# Designing a nanobody against 2-(acetamidomethylene)succinate hydrolase

A phenylalanine on a strand of 2-(acetamidomethylene)succinate hydrolase offered an aromatic surface amid the acidic residues of the target site. The binder was a nanobody, numbered here sequentially along its chain, as is the target. All structures and binding effects below were computed, and none was measured.

Target sequence: MASHSLGLSLHEAARRMGVPFTLENEPVDRFVEVNGINLHYLEWGNTDRPTILMLHGISQQAHSWDFISLPLSVDYRVIALDQRGHGDSDWSPNGYYSTDIYVGDIEGVVGAMGLENFHLMGHSMGGRNSLAWASGRPGVLKSLTIVDTGPETQRAGARIASSSFASCLMNSTRWMNLPLG

Starting nanobody: QVQLQESGGGLVQAGGSLRLSCAASGRTESIKITGWFRQAPGKEREFVATIFWYYGSTYYTDSVKGRFTISRDNAKNTVYLQMNSLKPDDTAVYYCAAYVRGSGTYDDESKYAYWGQGTQVTVSS

Each variant changed the incumbent, the best binder so far, in its binding loops (CDR1, CDR2 and CDR3). Changes came in groups, so their individual roles could only be inferred.

Variant 1. K32R, Y55R, V100I and G104D were predicted to destabilize the complex greatly. In CDR2, Tyr55 had nestled among the target's His40, Gln61, His63, Gly87 and Asp88, hydrogen-bonding to Asp82 and the Ala62 backbone. A flexible arginine might have filled that niche poorly, though no reliable pose emerged to check.

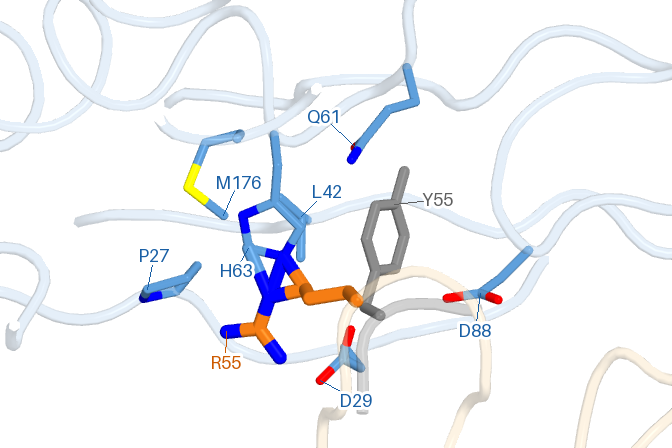
Y55R near target Gln61, His63 and Asp88, with the old side chain gray, the new one orange and target residues blue. The close-ups each come from a single predicted structure, whose polar contacts are dashed; only those that persist from model to model count as bonds in the text.

Variant 2. Here Y59T, R101Q, S103W and G104I sharply lowered predicted binding. Tyr59 had packed against and hydrogen-bonded to target Asp29, which threonine was probably too short to reach. Tryptophan and isoleucine also added bulk where CDR3 had met the target's backbone.

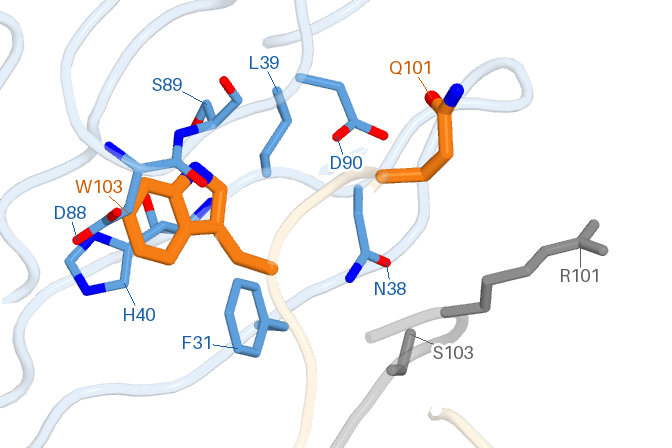
S103W and R101Q overlaid on the earlier pose, near target Phe31, Asn38 and Asp90.

Variant 3. The binder with I33Y, S57D and S103N was a much weaker predicted hit than the incumbent. In CDR1, Ile33 had rested on target Phe31, while Ser57 had hydrogen-bonded to target Asp29. An aspartate at 57 plausibly brought two negative charges together.

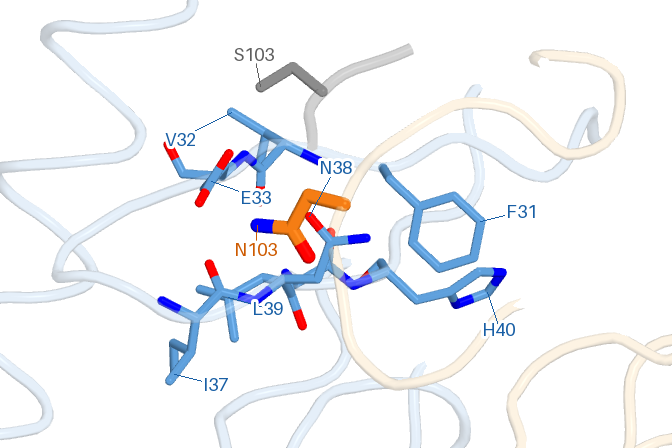
S103N overlaid on the earlier pose, near target Phe31 and Glu33.

Variant 4. For Y54R, S57G and S103T, predicted binding worsened. The Tyr54 ring had lain against target Gly87 and Asp88, and glycine removed the hydroxyl that Ser57 had offered target Asp29. Either loss could have mattered, but the new pose was uncertain.

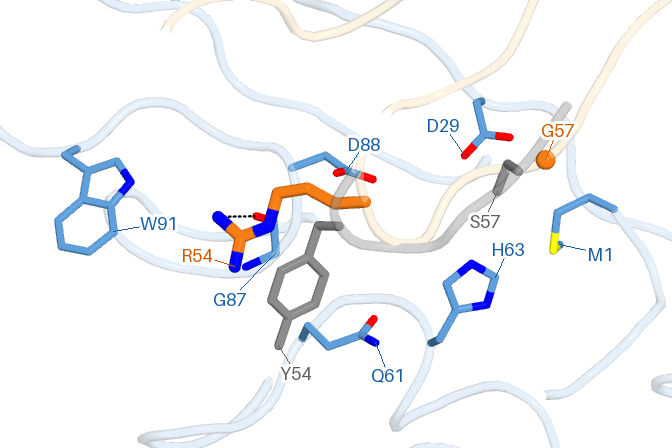
Y54R and S57G with target Asp29, Gly87 and Asp88.

Variant 5. Introducing S57K, Y59N and G102P gave a steep decline in predicted binding. Both CDR2 partners of target Asp29 were replaced at once. Gly102 had made a backbone hydrogen bond to target Asn38, and proline, rigid and lacking an amide hydrogen, may have disrupted it.

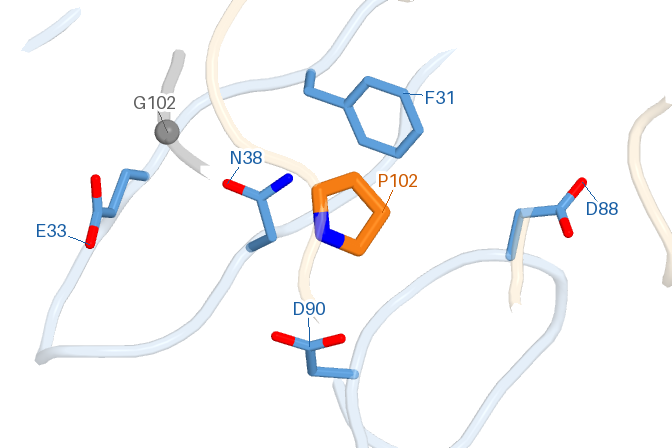
G102P overlaid on the earlier pose, near target Phe31 and Asn38.

Variant 6. F52I, G102R and S103E strongly destabilized the modelled complex. Phe52 had spanned the target's Asp29, Phe31, His40 and Asp88, a reach that isoleucine probably lacked. Glutamate also put negative charge where Ser103 had bonded to the backbone of target Glu33.

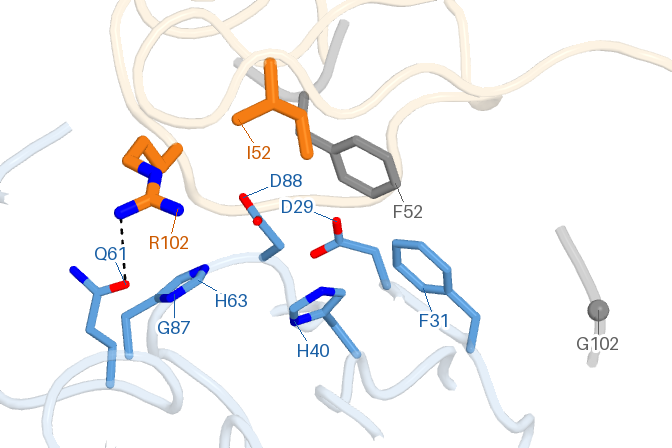
F52I and G102R with target Asp29, Phe31, His40 and Asp88.

Variant 7. Here Y99F, V100T and G104R lowered computed binding considerably. Tyr99 had made no lasting target contact, and Val100 had only grazed target Asn38. Suspicion therefore fell on arginine, which may have disturbed the backbone pairing of Gly104 with target Phe31.

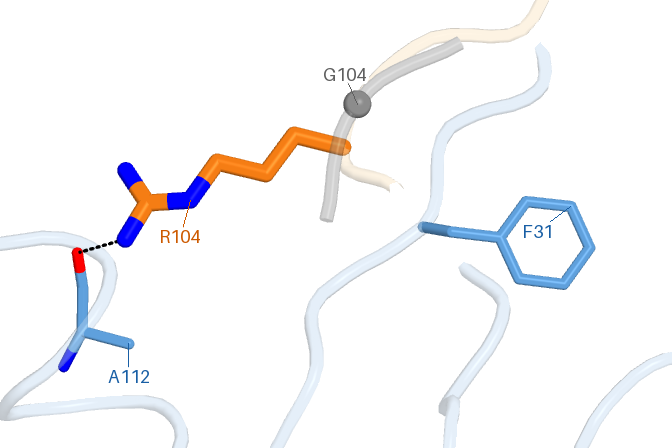
G104R beside target Phe31.

Variant 8. The binder with K32A, Y55N, G102S and S103Y was a far weaker predicted hit. Lys32 had lain against target Asp88 and Asp90 and hydrogen-bonded to the Ser89 backbone. Shortening both it and Tyr55 probably stripped away much of the contact with that acidic loop.

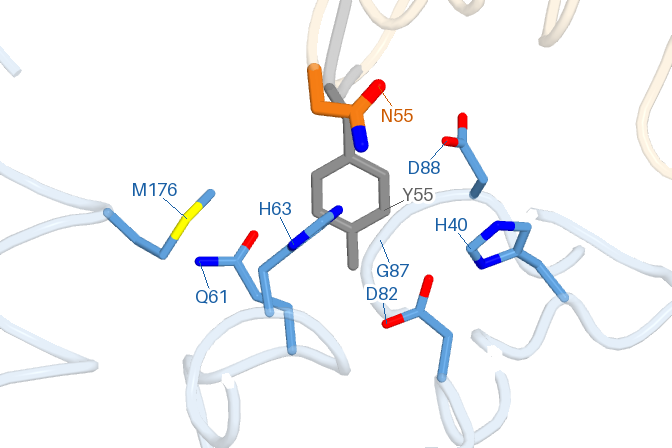
Y55N overlaid on the earlier pose, near target His40, His63 and Asp82.

Variant 9. For K32R, F52Y, G102A and G104D, predicted binding improved greatly, and this variant became the incumbent. The pose shifted. Ala102 kept the backbone bond to target Asn38, added one to Asp90, and packed against both residues, Phe31 and Ser89, suggesting that a methyl group suited this space. Arg32 now lay on target Trp91, Tyr52 retained Phe31 and Asp88, and Asp104 packed on Phe31 in place of the backbone pairing. The binder's Arg101 gained contact with target Asp90, while its Ile33 left Phe31 and its Tyr59 kept only one hydrogen bond to Asp29. K32R and G104D had also appeared in variant 1, so their value apparently depended on the accompanying changes.

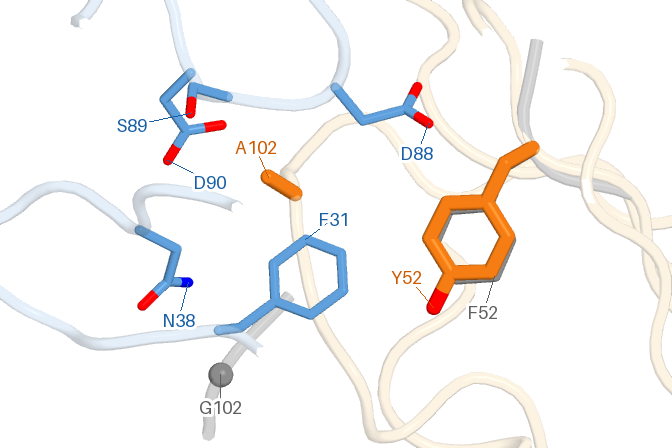
G102A and F52Y near target Phe31, Asn38 and Asp90, with the old binder overlaid on the new pose.

Variant 10. Introducing V100I, D104G, T105N and A113D brought a large decline in predicted binding. Of the replaced residues, only Asp104 had steadily touched the target, at Phe31. Glycine may have cost that packing, though the other changes could have reshaped CDR3.

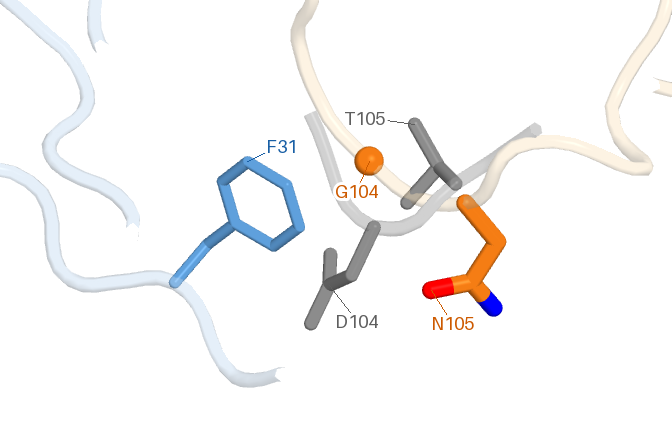
D104G and T105N overlaid on the earlier pose, near target Phe31.

Variant 11. E29F, W53T, Y54S and Y59H were predicted to destabilize the complex severely. Tyr54 had covered target Gln61, Gly87 and Asp88, whereas the binder's Glu29 and Trp53 had only brushed the target. Serine likely left that surface bare, and histidine may have missed Tyr59's bond to target Asp29.

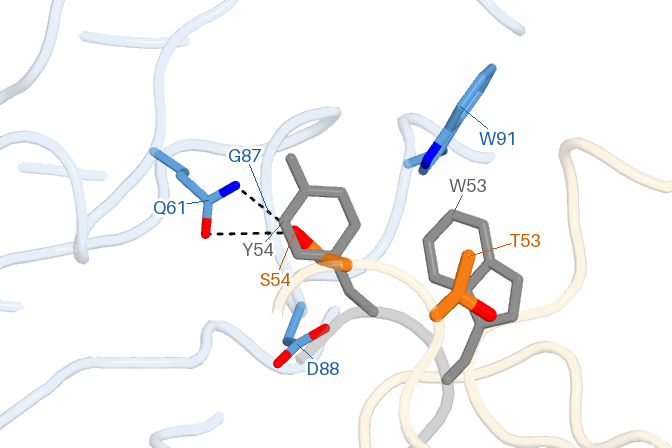
Y54S and W53T with target Gln61, Gly87, Asp88 and Trp91.

Variant 12. Here R32K, Y52F, Y55D and A102R cut predicted binding sharply. Two changes restored starting residues. Of the others, aspartate replaced Tyr55 beside target Asp82 and Asp88, inviting repulsion, and arginine probably crowded the space Ala102 had filled.

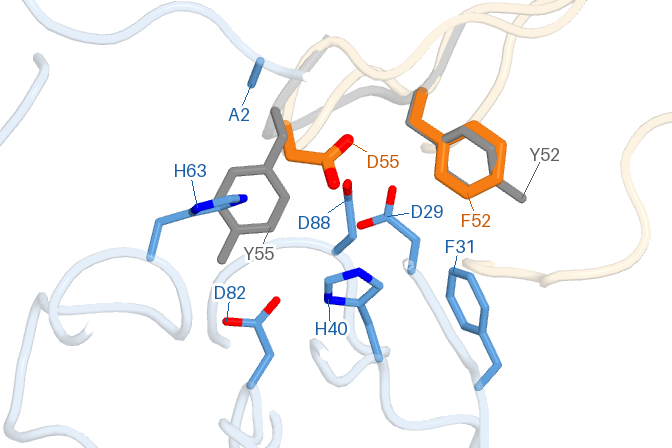
Y55D and Y52F overlaid on the earlier pose, near target Phe31, Asp82 and Asp88.

Variant 13. The binder with Y59R, R101K and S103G was a much weaker predicted hit. Tyr59 had bonded to target Asp29, and Ser103 had scarcely met Phe31. Arg101 had formed a salt bridge with target Asp90 and a hydrogen bond to the Gly36 backbone. Lysine kept the charge but perhaps could not serve both partners.

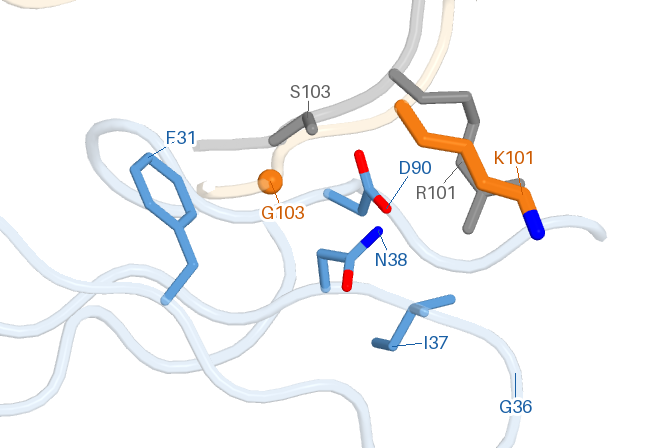
R101K and S103G with target Phe31, Gly36 and Asp90.

Variant 14. For Y52L, Y55R and D104E, predicted binding worsened greatly. Tyr52 and Asp104 had both touched target Phe31, and Tyr55 had added a hydrogen bond to target Gln61 in the shifted pose. Losing two aromatic rings was a plausible cause, but no dependable structure confirmed it.

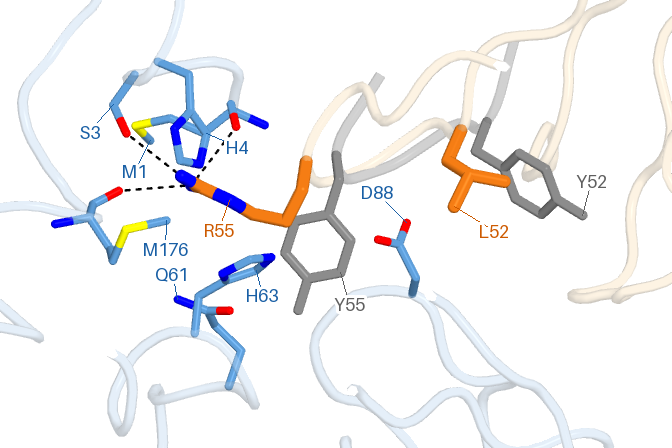
Y52L and Y55R with target Gln61, His63 and Asp88.

Variant 15. Introducing Y59R, Y99R and S103G gave an improvement in predicted binding, and a new incumbent. Arg59 turned the hydrogen bond with target Asp29 into a salt bridge, a natural match of charges. Gly103 only skimmed the target, and Arg99 made no steady contact. The binder's Trp53 gained packing on target Trp91, while Ala102 lost its packing on Asn38 and Ser89. Arg101 packed less against target Asp90 but formed salt bridges with both it and Glu33. Variant 13 had shared Y59R and S103G, so keeping Arg101, adding Arg99, or both made the difference.

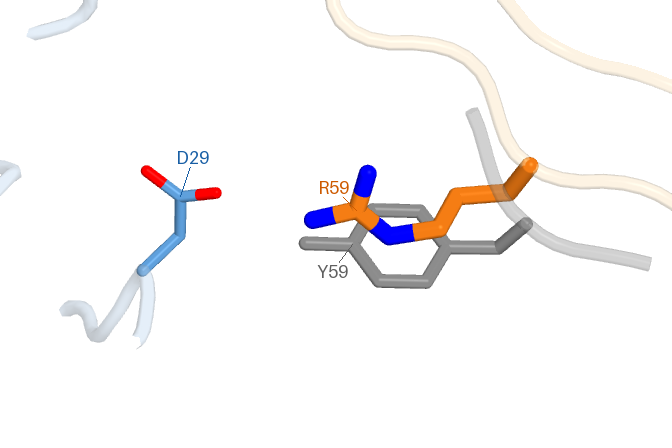
Y59R beside target Asp29.

Variant 16. Y55W, R101H, G103P and D104E greatly destabilized the modelled complex. Tryptophan lacked the hydroxyl of Tyr55 and may have overfilled its niche, which now included target Leu178. Histidine, shorter and mostly neutral, was unlikely to preserve Arg101's salt bridges.

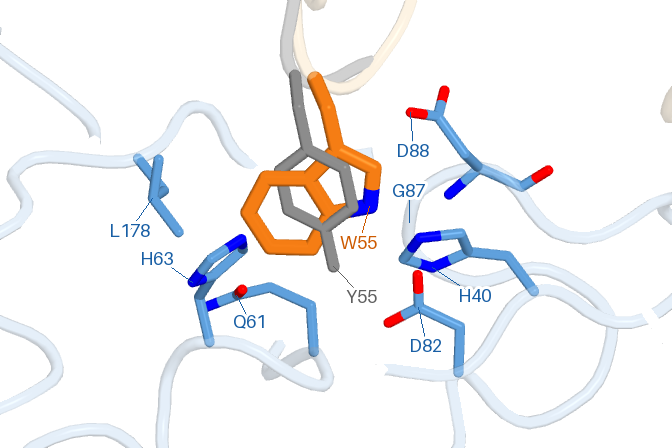
Y55W overlaid on the earlier pose, near target His63, Asp82 and Leu178.

Variant 17. Here R32D, Y55S and G103Y lowered predicted binding steeply. Aspartate replaced the arginine lying on target Trp91, close to an acidic loop. Serine kept a hydroxyl at 55 but probably could not reach target Asp82, and tyrosine added bulk where Gly103 had skimmed target Phe31 and Asn38.

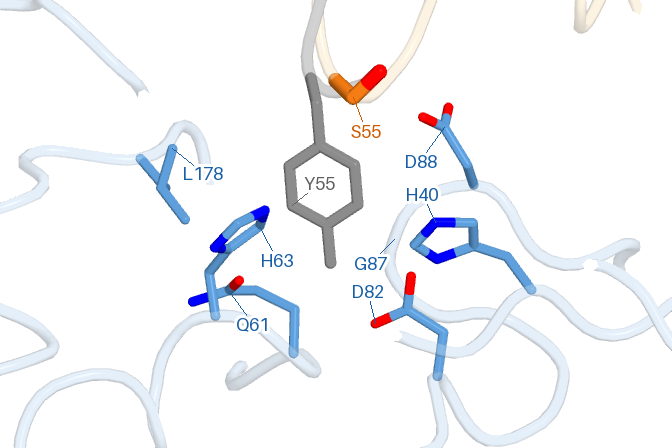
Y55S overlaid on the earlier pose, near target Gln61, His63 and Asp82.

Variant 15 was the best design overall, carrying K32R, F52Y, Y59R, Y99R, G102A, S103G and G104D. It was predicted to bind far better than the starting nanobody, with moderate confidence in the modelled interface.

Final nanobody: QVQLQESGGGLVQAGGSLRLSCAASGRTESIRITGWFRQAPGKEREFVATIYWYYGSTRYTDSVKGRFTISRDNAKNTVYLQMNSLKPDDTAVYYCAARVRAGDTYDDESKYAYWGQGTQVTVSS

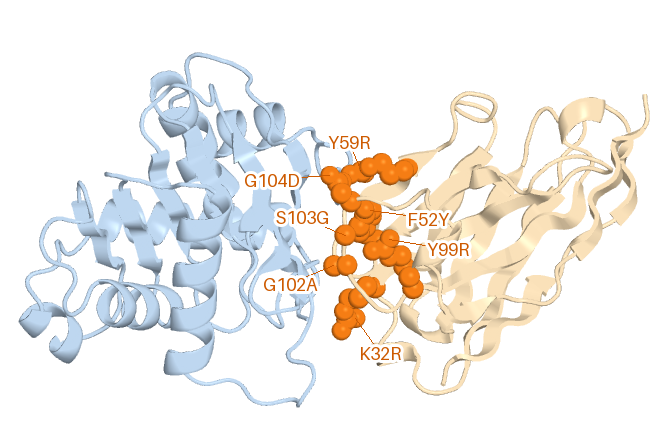
The whole final complex, with the target pale blue, the binder pale orange and side chains that differ from the start as orange spheres.

The predictions favored an aromatic CDR2. Tyr55 filled the niche by target His40, His63 and Asp82, and every variant replacing it fared far worse, although it was never changed alone. Tyr52 and Tyr54 flanked target Asp88, while Trp53 and CDR1's Arg32 rested on target Trp91. The target's acids were matched by arginines, with Arg59 facing Asp29 and Arg101 reaching Glu33 and Asp90. Around target Phe31, the predictions favored compact CDR3 residues: Ala102, whose backbone bonded to target Asn38 and Asp90, then Gly103 and Asp104. They argued against removing the CDR2 rings, placing acids at binder positions 32, 55 or 57, and putting proline or large side chains at 102 to 104.